# Editing a nanobody against a DUF2294 family protein

The target was a DUF2294 family protein from an Actinomycetota bacterium.

Target sequence: MPTDQVHLRGGELNAALASAVVGIYRTHLGRGPSSACTLHNDDVVTVVMREVMTNAERSLAISGSGPDVSNMRRLFQDTMETDFRVAVERLTDRKVVAFISGNSVNPDVAVETFILDAAL

Starting nanobody, numbered sequentially along the chain: QVQLQESGGGLVQAGGSLRLSCAASGSVSSIIINGWYRQAPGKEREFVAGINKVGRTAYADSVKGRFTISRDNDTVYLQMNSLKPEDTAVYYCAAVVLDPDDDDDSEIYWGQGTQVTVSS

A model of the two together, with the target as the first chain:
């Protein structure tokens, strides 16, 4: 039996990608964002998440160390990279050739961007 | 709960080396990130180095290439080489804990700190 991935498109693909990324956040960090949405165009997929700050990050923010919060988020995102790649590649039937994480503390937003080897 | 105990601080001449240790006890299997932070008098606490569950590391720019974080079982180390007077601070180990039974966010726990003084 071939391993059939049902290739989702449009809104269903966006929802599946967002759900997968949120689930990976919950697995690694104990909670997910309040909201997530996926945008894709050509070979670019971006999942935008809002209200992602953890208690650990909030504790550091109280100390007034903005760069420390960004480093903590980067470390968390590094723990999730392999899982993100596997999920995105499975759902898109593409290879991820670049992965870019971005964070804003105020507003509380995280972005996970994947560059694929071919257009969707 | 996690308890953290630092050791290895002291007085060292510039250019010298120190190795800090952080022993963890309690719910150590729930630790997903270990880190080192430091605070000099009159300054905010700042991130120094971190190591995540999968062994990936991150470093503050000011220590990159000179400091190495590592983990062996329940003990986390910070090897500090080529020390500068600017590295003088109290060093705190930290642990980010995620307890799947808690359903809640991650929490960060701190040690009591160990003094590092680098003389000219």
């Amino acid at each position: 039996m071939p391993t059939d991935q049902v290739h989702l498109r449009g809104g269903e693909l966006n929802a599946a990608l967002a759900s997968a990324v949120v689930g990976i956040y919950r697995t690694h960090l104990g909670r997910g964002p309040s909201s997530a949405c996926t945008l894709h165009n050509d070979d670019v997929v971006t999942v935008v998440m809002r209200e992602v700050m953890t208690n650990a990050e909030r504790s550091l923010a109280i100390s007034g160390s903005g760069p420390d919060v960004s480093n903590m988020r980067r470390l968390f995102q590094d723990t999730m990279e392999t899982d993100f790649r596997v999920a995105v590649e499975r759902l898109t039937d593409r290879k991820v050739v670049a992965f870019i994480s971005g964070n804003s503390v105020n507003p509380d937003v995280a972005v996970e961007t994947f560059i694929l080897d071919a257009a969707l | 709960q996690v308890q953290l105990q630092e050791s290895g601080g002291g007085l060292v001449q510039a250019g010298g080396s120190l190795r800090l240790s952080c022993a963890a006890s309690g719910s150590v299997s729930s630790i997903i990130i270990n880190g080192w932070y430091r605070q000099a008098p009159g300054k905010e606490r700042e991130f120094v180095a971190g190591i995540n569950k999968v062994g990936r590391t991150a470093y503050a720019d000011s220590v990159k290439g000179r400091f190495t974080i590592s983990r062996d079982n329940d003990t986390v180390y910070l090897q500090m080489n080529s020390l500068k007077p600017e590295d003088t601070a109290v060093y705190y180990c930290a642990a980010v804990v995620l307890d799947p039974d808690d359903d809640d966010d991650s929490e960060i726990y701190w040690g009591q700190g160990t003094q590092v003084t680098v003389s000219s």

All structures and binding outcomes described here were computed rather than measured.

## Round 1: serine 106 to arginine

The model indicated that changing serine 106 to arginine weakened the interface. In the binder's CDR3 loop, Ser106 had only grazed target Leu29, Thr54, Asn55, Ala56 and Phe76. The variant could not be placed reliably, perhaps because a long, charged side chain did not fit among those neighbors.

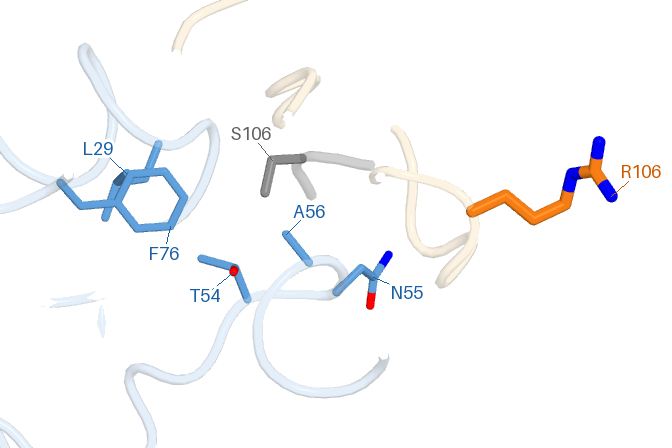
Serine 106 to arginine, overlaid on the earlier pose near target Leu29, Thr54, Ala56 and Phe76, with the old side chain gray, the new one orange and target residues blue. Only one of the repeated predictions is pictured each time, with dashes for its possible hydrogen bonds; the text follows the consensus of the predictions, so the two can differ.

## Round 2: isoleucine 32 to phenylalanine

Changing isoleucine 32 to phenylalanine, in CDR1, was expected to leave binding about as it was. Ile32 had rested against target Phe76. The larger ring met target His28 instead, while binder Leu98 lost its own contact with that histidine. The exchange apparently gained nothing, and the parent sequence stayed.

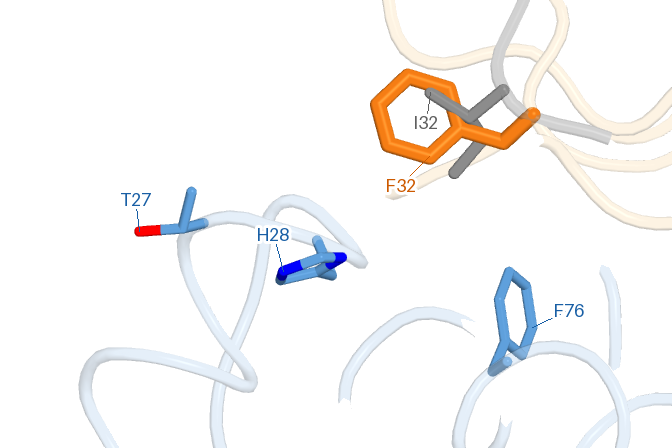
Isoleucine 32 to phenylalanine, with target Thr27, His28 and Phe76.

## Round 3: glutamate 107 to leucine

For the glutamate 107 to leucine variant, predicted affinity fell. This CDR3 glutamate had touched and hydrogen-bonded to target Asn55. A leucine side chain cannot form hydrogen bonds, which may have mattered, but the variant's position was too uncertain to tell.

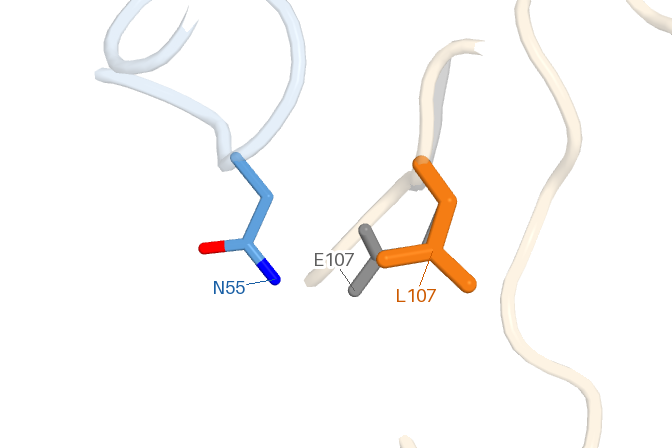
Glutamate 107 to leucine, overlaid on the earlier pose beside target Asn55.

## Round 4: asparagine 52 to valine

With asparagine 52 changed to valine, the modelled binder performed much like the parent sequence. This CDR2 residue kept its contact with target Thr79 and added target Leu75. Elsewhere, binder Ser106 gained a backbone hydrogen bond to target Ala56, while binder Asp105 lost its salt bridge to target Arg31. Gains and losses may have cancelled, and the edit was not kept.

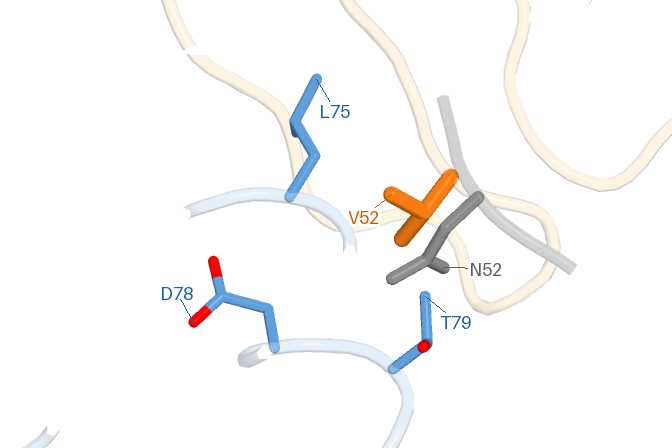
Asparagine 52 to valine, with target Leu75, Asp78 and Thr79.

## Round 5: glycine 50 to proline

Changing glycine 50 to proline gave a binder that, by prediction, might well hold the target less tightly. Gly50, in CDR2, had scarcely reached target Leu75, and the variant had no dependable placement. Proline restricts the backbone and removes its amide hydrogen, so it may have distorted the binder itself.

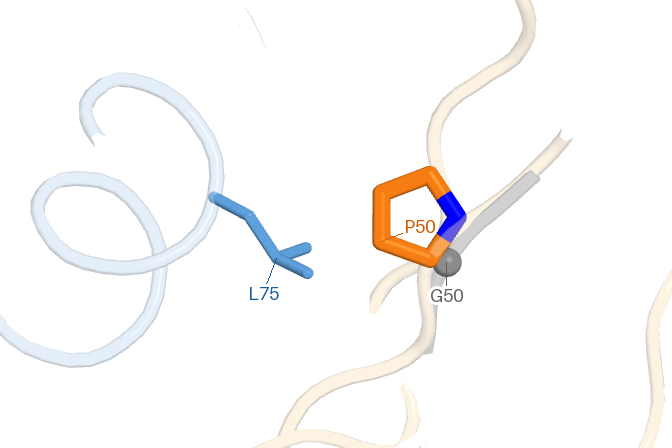
Glycine 50 to proline, overlaid on the earlier pose near target Leu75.

## Round 6: tyrosine 59 to phenylalanine and aspartate 105 to serine

According to the prediction, changing tyrosine 59 to phenylalanine and aspartate 105 to serine made binding worse. Tyr59, in CDR2, had made no consistent target contact. Asp105, in CDR3, had lain against target Arg31, Thr54 and Asn55, with salt bridges to target Arg31 and Arg58 and a hydrogen bond to the Asn55 backbone. Losing that network was the likelier cause, but the edits came together and the resulting complex was uncertain.

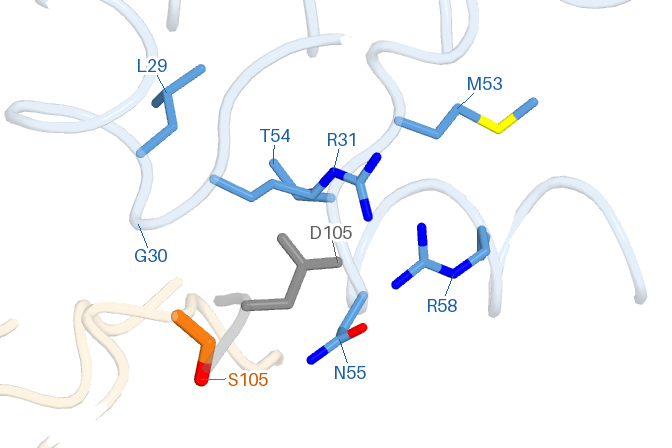
Aspartate 105 to serine, with target residues including Arg31, Thr54, Asn55 and Arg58.

## Round 7: valine 54 to isoleucine

The model indicated that changing valine 54 to isoleucine strengthened the interface. This CDR2 valine had lacked a regular partner, whereas isoleucine, one carbon larger, reached target Thr79 and plausibly filled a small gap. Binder Ser106 also gained a backbone hydrogen bond to target Ala56. The variant became the parent sequence.

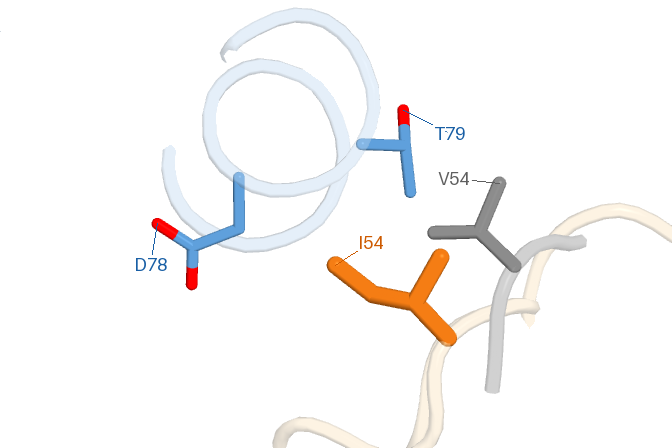
Valine 54 to isoleucine, with target Asp78 and Thr79.

## Round 8: serine 106 to threonine

Changing serine 106 to threonine was expected to improve binding greatly. Serine had bonded to target Ala56 backbone to backbone. Threonine still hydrogen-bonded to the Ala56 backbone, and added packing against target Leu29 and a hydrogen bond to target Thr54. A hydroxyl paired with a methyl group seemed to suit this partly polar, partly oily spot.

Elsewhere, binder Asn52 traded packing for a hydrogen bond with target Thr79, and binder Glu107 drew away from target Asn55. The edit was carried forward.

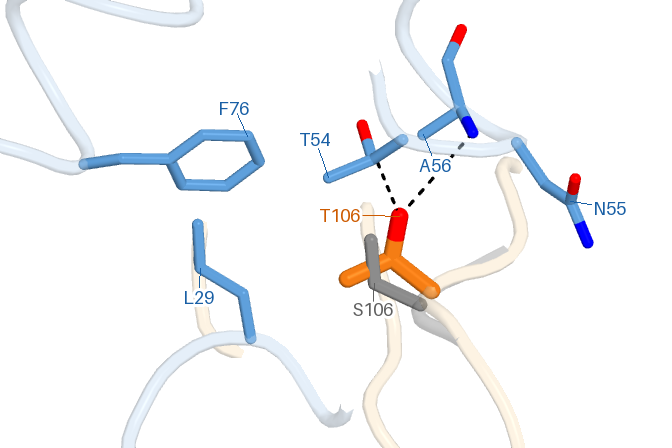
Serine 106 to threonine, with target Leu29, Thr54, Asn55, Ala56 and Phe76.

## Round 9: glutamate 107 to tyrosine

For the glutamate 107 to tyrosine variant, predicted affinity stayed about level. Glu107 now only brushed target Ala56, so there was probably little to lose. Tyrosine lay against target Asn55, but binder Leu98 lost target Gly30 and binder Thr106 lost its hydrogen bond to the target Ala56 backbone. The parent sequence was retained.

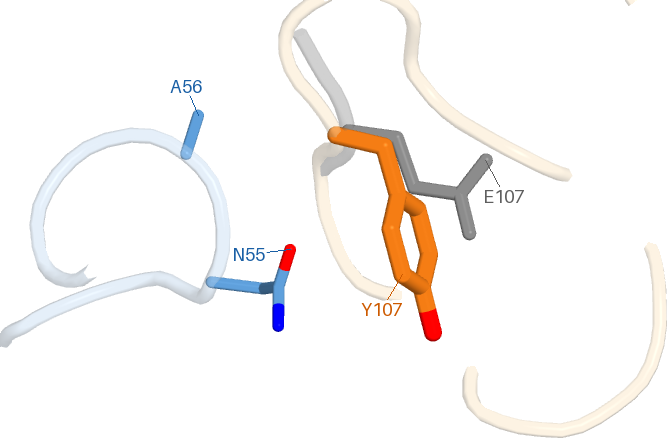
Glutamate 107 to tyrosine, with target Asn55 and Ala56.

## Round 10: aspartate 105 to tyrosine and threonine 106 to leucine

With aspartate 105 changed to tyrosine and threonine 106 to leucine, the modelled binder fell far short of the parent sequence. The original pair had hydrogen-bonded to target Thr54, Asn55 and Ala56. Two bulkier residues may have crowded that stretch, but no reliable arrangement emerged and neither edit could be singled out.

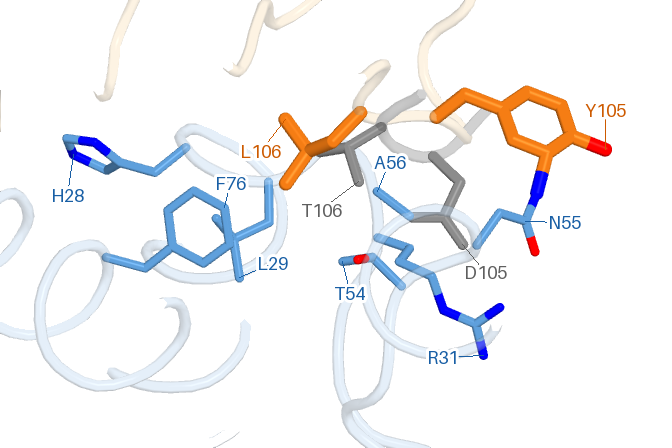
Aspartate 105 to tyrosine and threonine 106 to leucine, with target residues including Leu29, Arg31, Thr54 and Asn55.

## Round 11: aspartate 105 to glycine and threonine 106 to proline

Changing aspartate 105 to glycine and threonine 106 to proline gave a binder predicted to hold the target less tightly. Glycine gave up the aspartate's contacts and merely skimmed target Leu29. Proline touched target Thr54 and bonded backbone to backbone with target Ala56, but lacked threonine's hydroxyl. New contacts from binder Asp104 and Glu107 to target Asn55 apparently did not compensate.

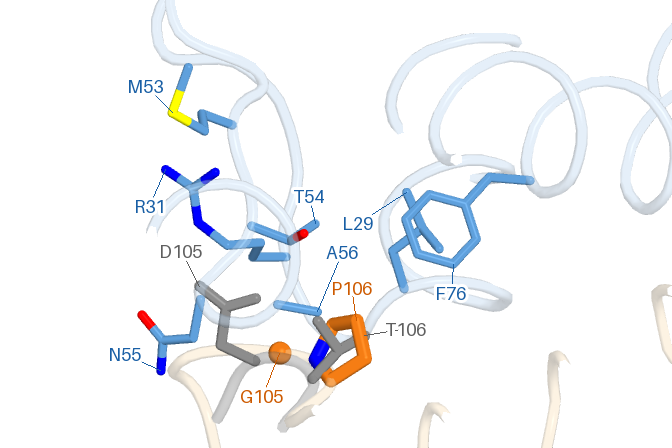
Aspartate 105 to glycine and threonine 106 to proline, with target residues including Leu29, Arg31, Thr54 and Ala56.

## Round 12: aspartate 105 to isoleucine

According to the prediction, changing aspartate 105 to isoleucine made binding much worse. Aspartate had engaged target Arg31, Thr54 and Asn55, whereas isoleucine hardly met Asn55. Binder Thr106 also lost its hydrogen bonds to target Thr54 and Ala56, gaining one to the target Leu29 backbone. This single edit suggested that the aspartate both gripped a polar patch and positioned its neighbor.

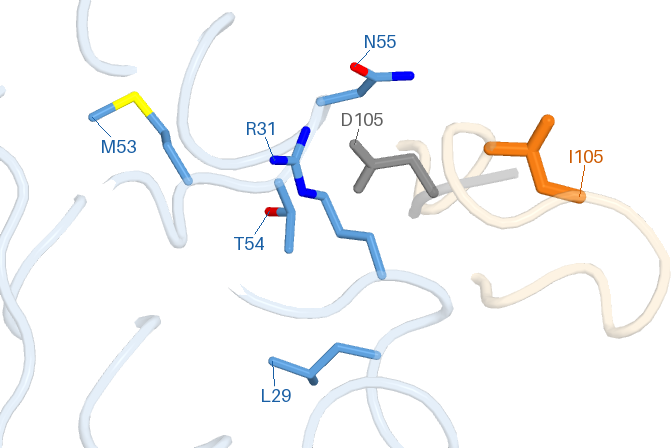
Aspartate 105 to isoleucine, with target residues including Arg31, Thr54 and Asn55.

## Round 13: aspartate 104 to proline

The model indicated that changing aspartate 104 to proline strengthened the interface. The aspartate had just reached target Gly30, and proline settled against it. Binder Thr106 gained packing against target Thr54 and Phe76, and binder Glu107 returned to target Asn55, although binder Val96 and Leu98 lost contact with target Ala56 and Gly30, respectively. Proline may have stiffened CDR3 in a useful shape. This became the parent sequence.

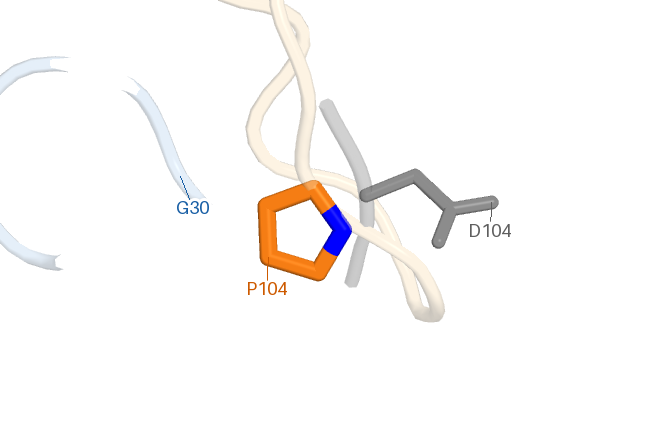
Aspartate 104 to proline, with target Gly30.

## Round 14: threonine 106 to serine

Reverting threonine 106 to serine was expected to weaken binding sharply. Serine kept the hydrogen bonds to target Thr54 and Ala56 and added a backbone bond to target Leu29. However, the packing against Leu29, Thr54 and Phe76 disappeared, and binder Pro104 left target Gly30. The two side chains differ only by a methyl group, so a snug fit apparently mattered more here than another hydrogen bond.

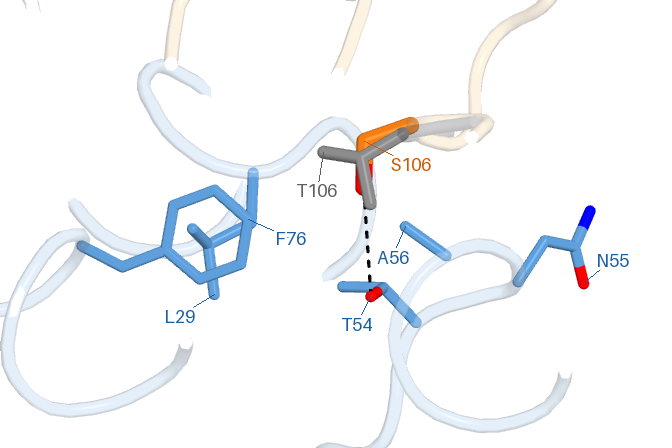
Threonine 106 to serine, with target Leu29, Thr54, Asn55, Ala56 and Phe76.

## Round 15: aspartate 105 to threonine

For the aspartate 105 to threonine variant, predicted affinity fell. Threonine lost the salt bridge to target Arg31 and the hydrogen bond to the target Asn55 backbone, making only glancing contacts. Binder Asp103 took over the salt bridge, but binder Thr106 lost its packing against target Leu29 and its bond to target Thr54. Neither a polar substitute nor a nearby charge seemed able to do the aspartate's whole job.

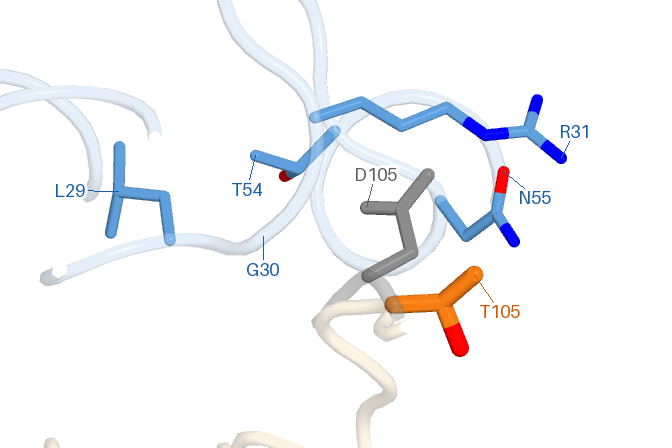
Aspartate 105 to threonine, with target Leu29, Gly30, Arg31, Thr54 and Asn55.

## Round 16: isoleucine 32 to valine and asparagine 52 to leucine

With isoleucine 32 changed to valine and asparagine 52 to leucine, the modelled binder did far worse than the parent sequence. Ile32 had touched target Phe76, and Asn52 had hydrogen-bonded to target Thr79 and the Leu75 backbone. Valine is shorter than isoleucine, and leucine cannot make those bonds. Yet Val52 had been tolerated before the bonds appeared, and without a trustworthy placement the cause remained unresolved.

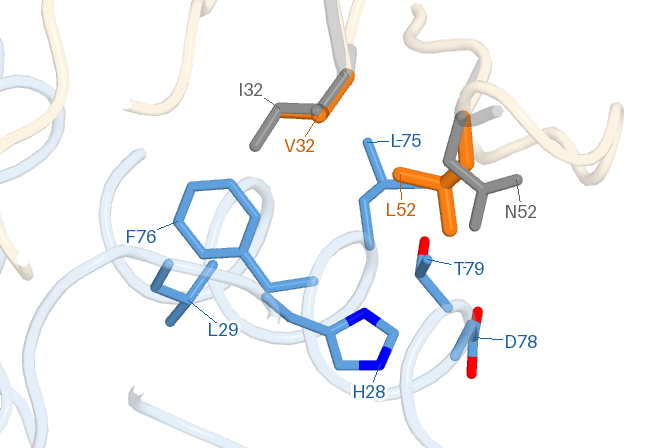
Isoleucine 32 to valine and asparagine 52 to leucine, overlaid on the earlier pose near target Leu75, Phe76 and Thr79.

## Round 17: isoleucine 32 to leucine and alanine 58 to arginine

Changing isoleucine 32 to leucine and alanine 58 to arginine gave a binder predicted to hold the target more tightly. Leu32 preserved the contact with target Phe76. In CDR2, Ala58 had touched only target Leu75. Arginine kept that contact, lay along target Arg74 and formed a salt bridge with target Asp78. Those gains may have outweighed repulsion from Arg74, though neither edit was tested alone. Both were kept.

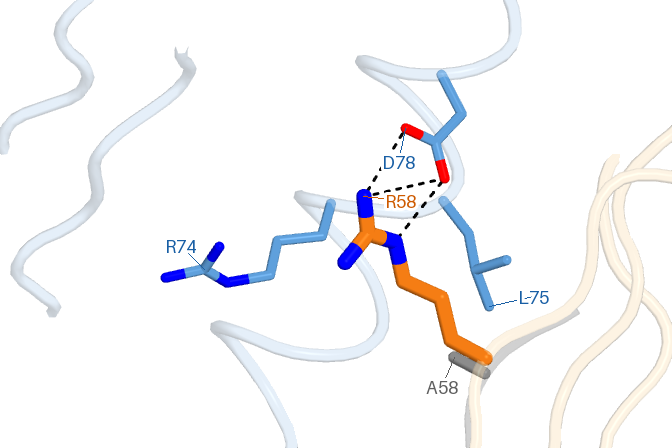
Alanine 58 to arginine, with target Arg74, Leu75 and Asp78.

## The best design

The round 17 design was the best overall, with a confidently modelled interface and far better predicted binding than the start. It carried five edits: isoleucine 32 to leucine, valine 54 to isoleucine, alanine 58 to arginine, aspartate 104 to proline and serine 106 to threonine.

Final sequence: QVQLQESGGGLVQAGGSLRLSCAASGSVSSILINGWYRQAPGKEREFVAGINKIGRTRYADSVKGRFTISRDNDTVYLQMNSLKPEDTAVYYCAAVVLDPDDDPDTEIYWGQGTQVTVSS

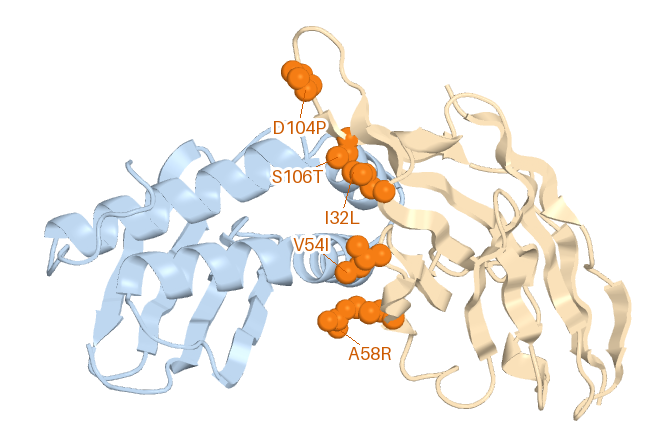
The whole final complex, with the target pale blue, the binder pale orange and side chains that differ from the start as orange spheres.

## What this target wants from a binder

The predictions favored a closely fitted CDR3 above all. That meant aspartate at binder position 105, facing target Arg31 and Asn55, and threonine at 106, bonding to target Thr54 while nestling against target Leu29 and Phe76. Proline at 104 suited target Gly30.

Along the helical surface, they favored nonpolar binder residues at 32, 33 and 96 against target Met72, Leu75 and Phe76, with framework Tyr37, Phe47 and Trp110 covering target Leu60, Asp68 and Asn71. In CDR2, Asn52 and Ile54 met target Thr79, while Arg56 and Arg58 paired with the acidic target residues Glu81 and Asp78.

The predictions argued against replacing binder Asp105, shrinking or enlarging Thr106, placing proline at 50 or leucine at 107, and combining Val32 with Leu52.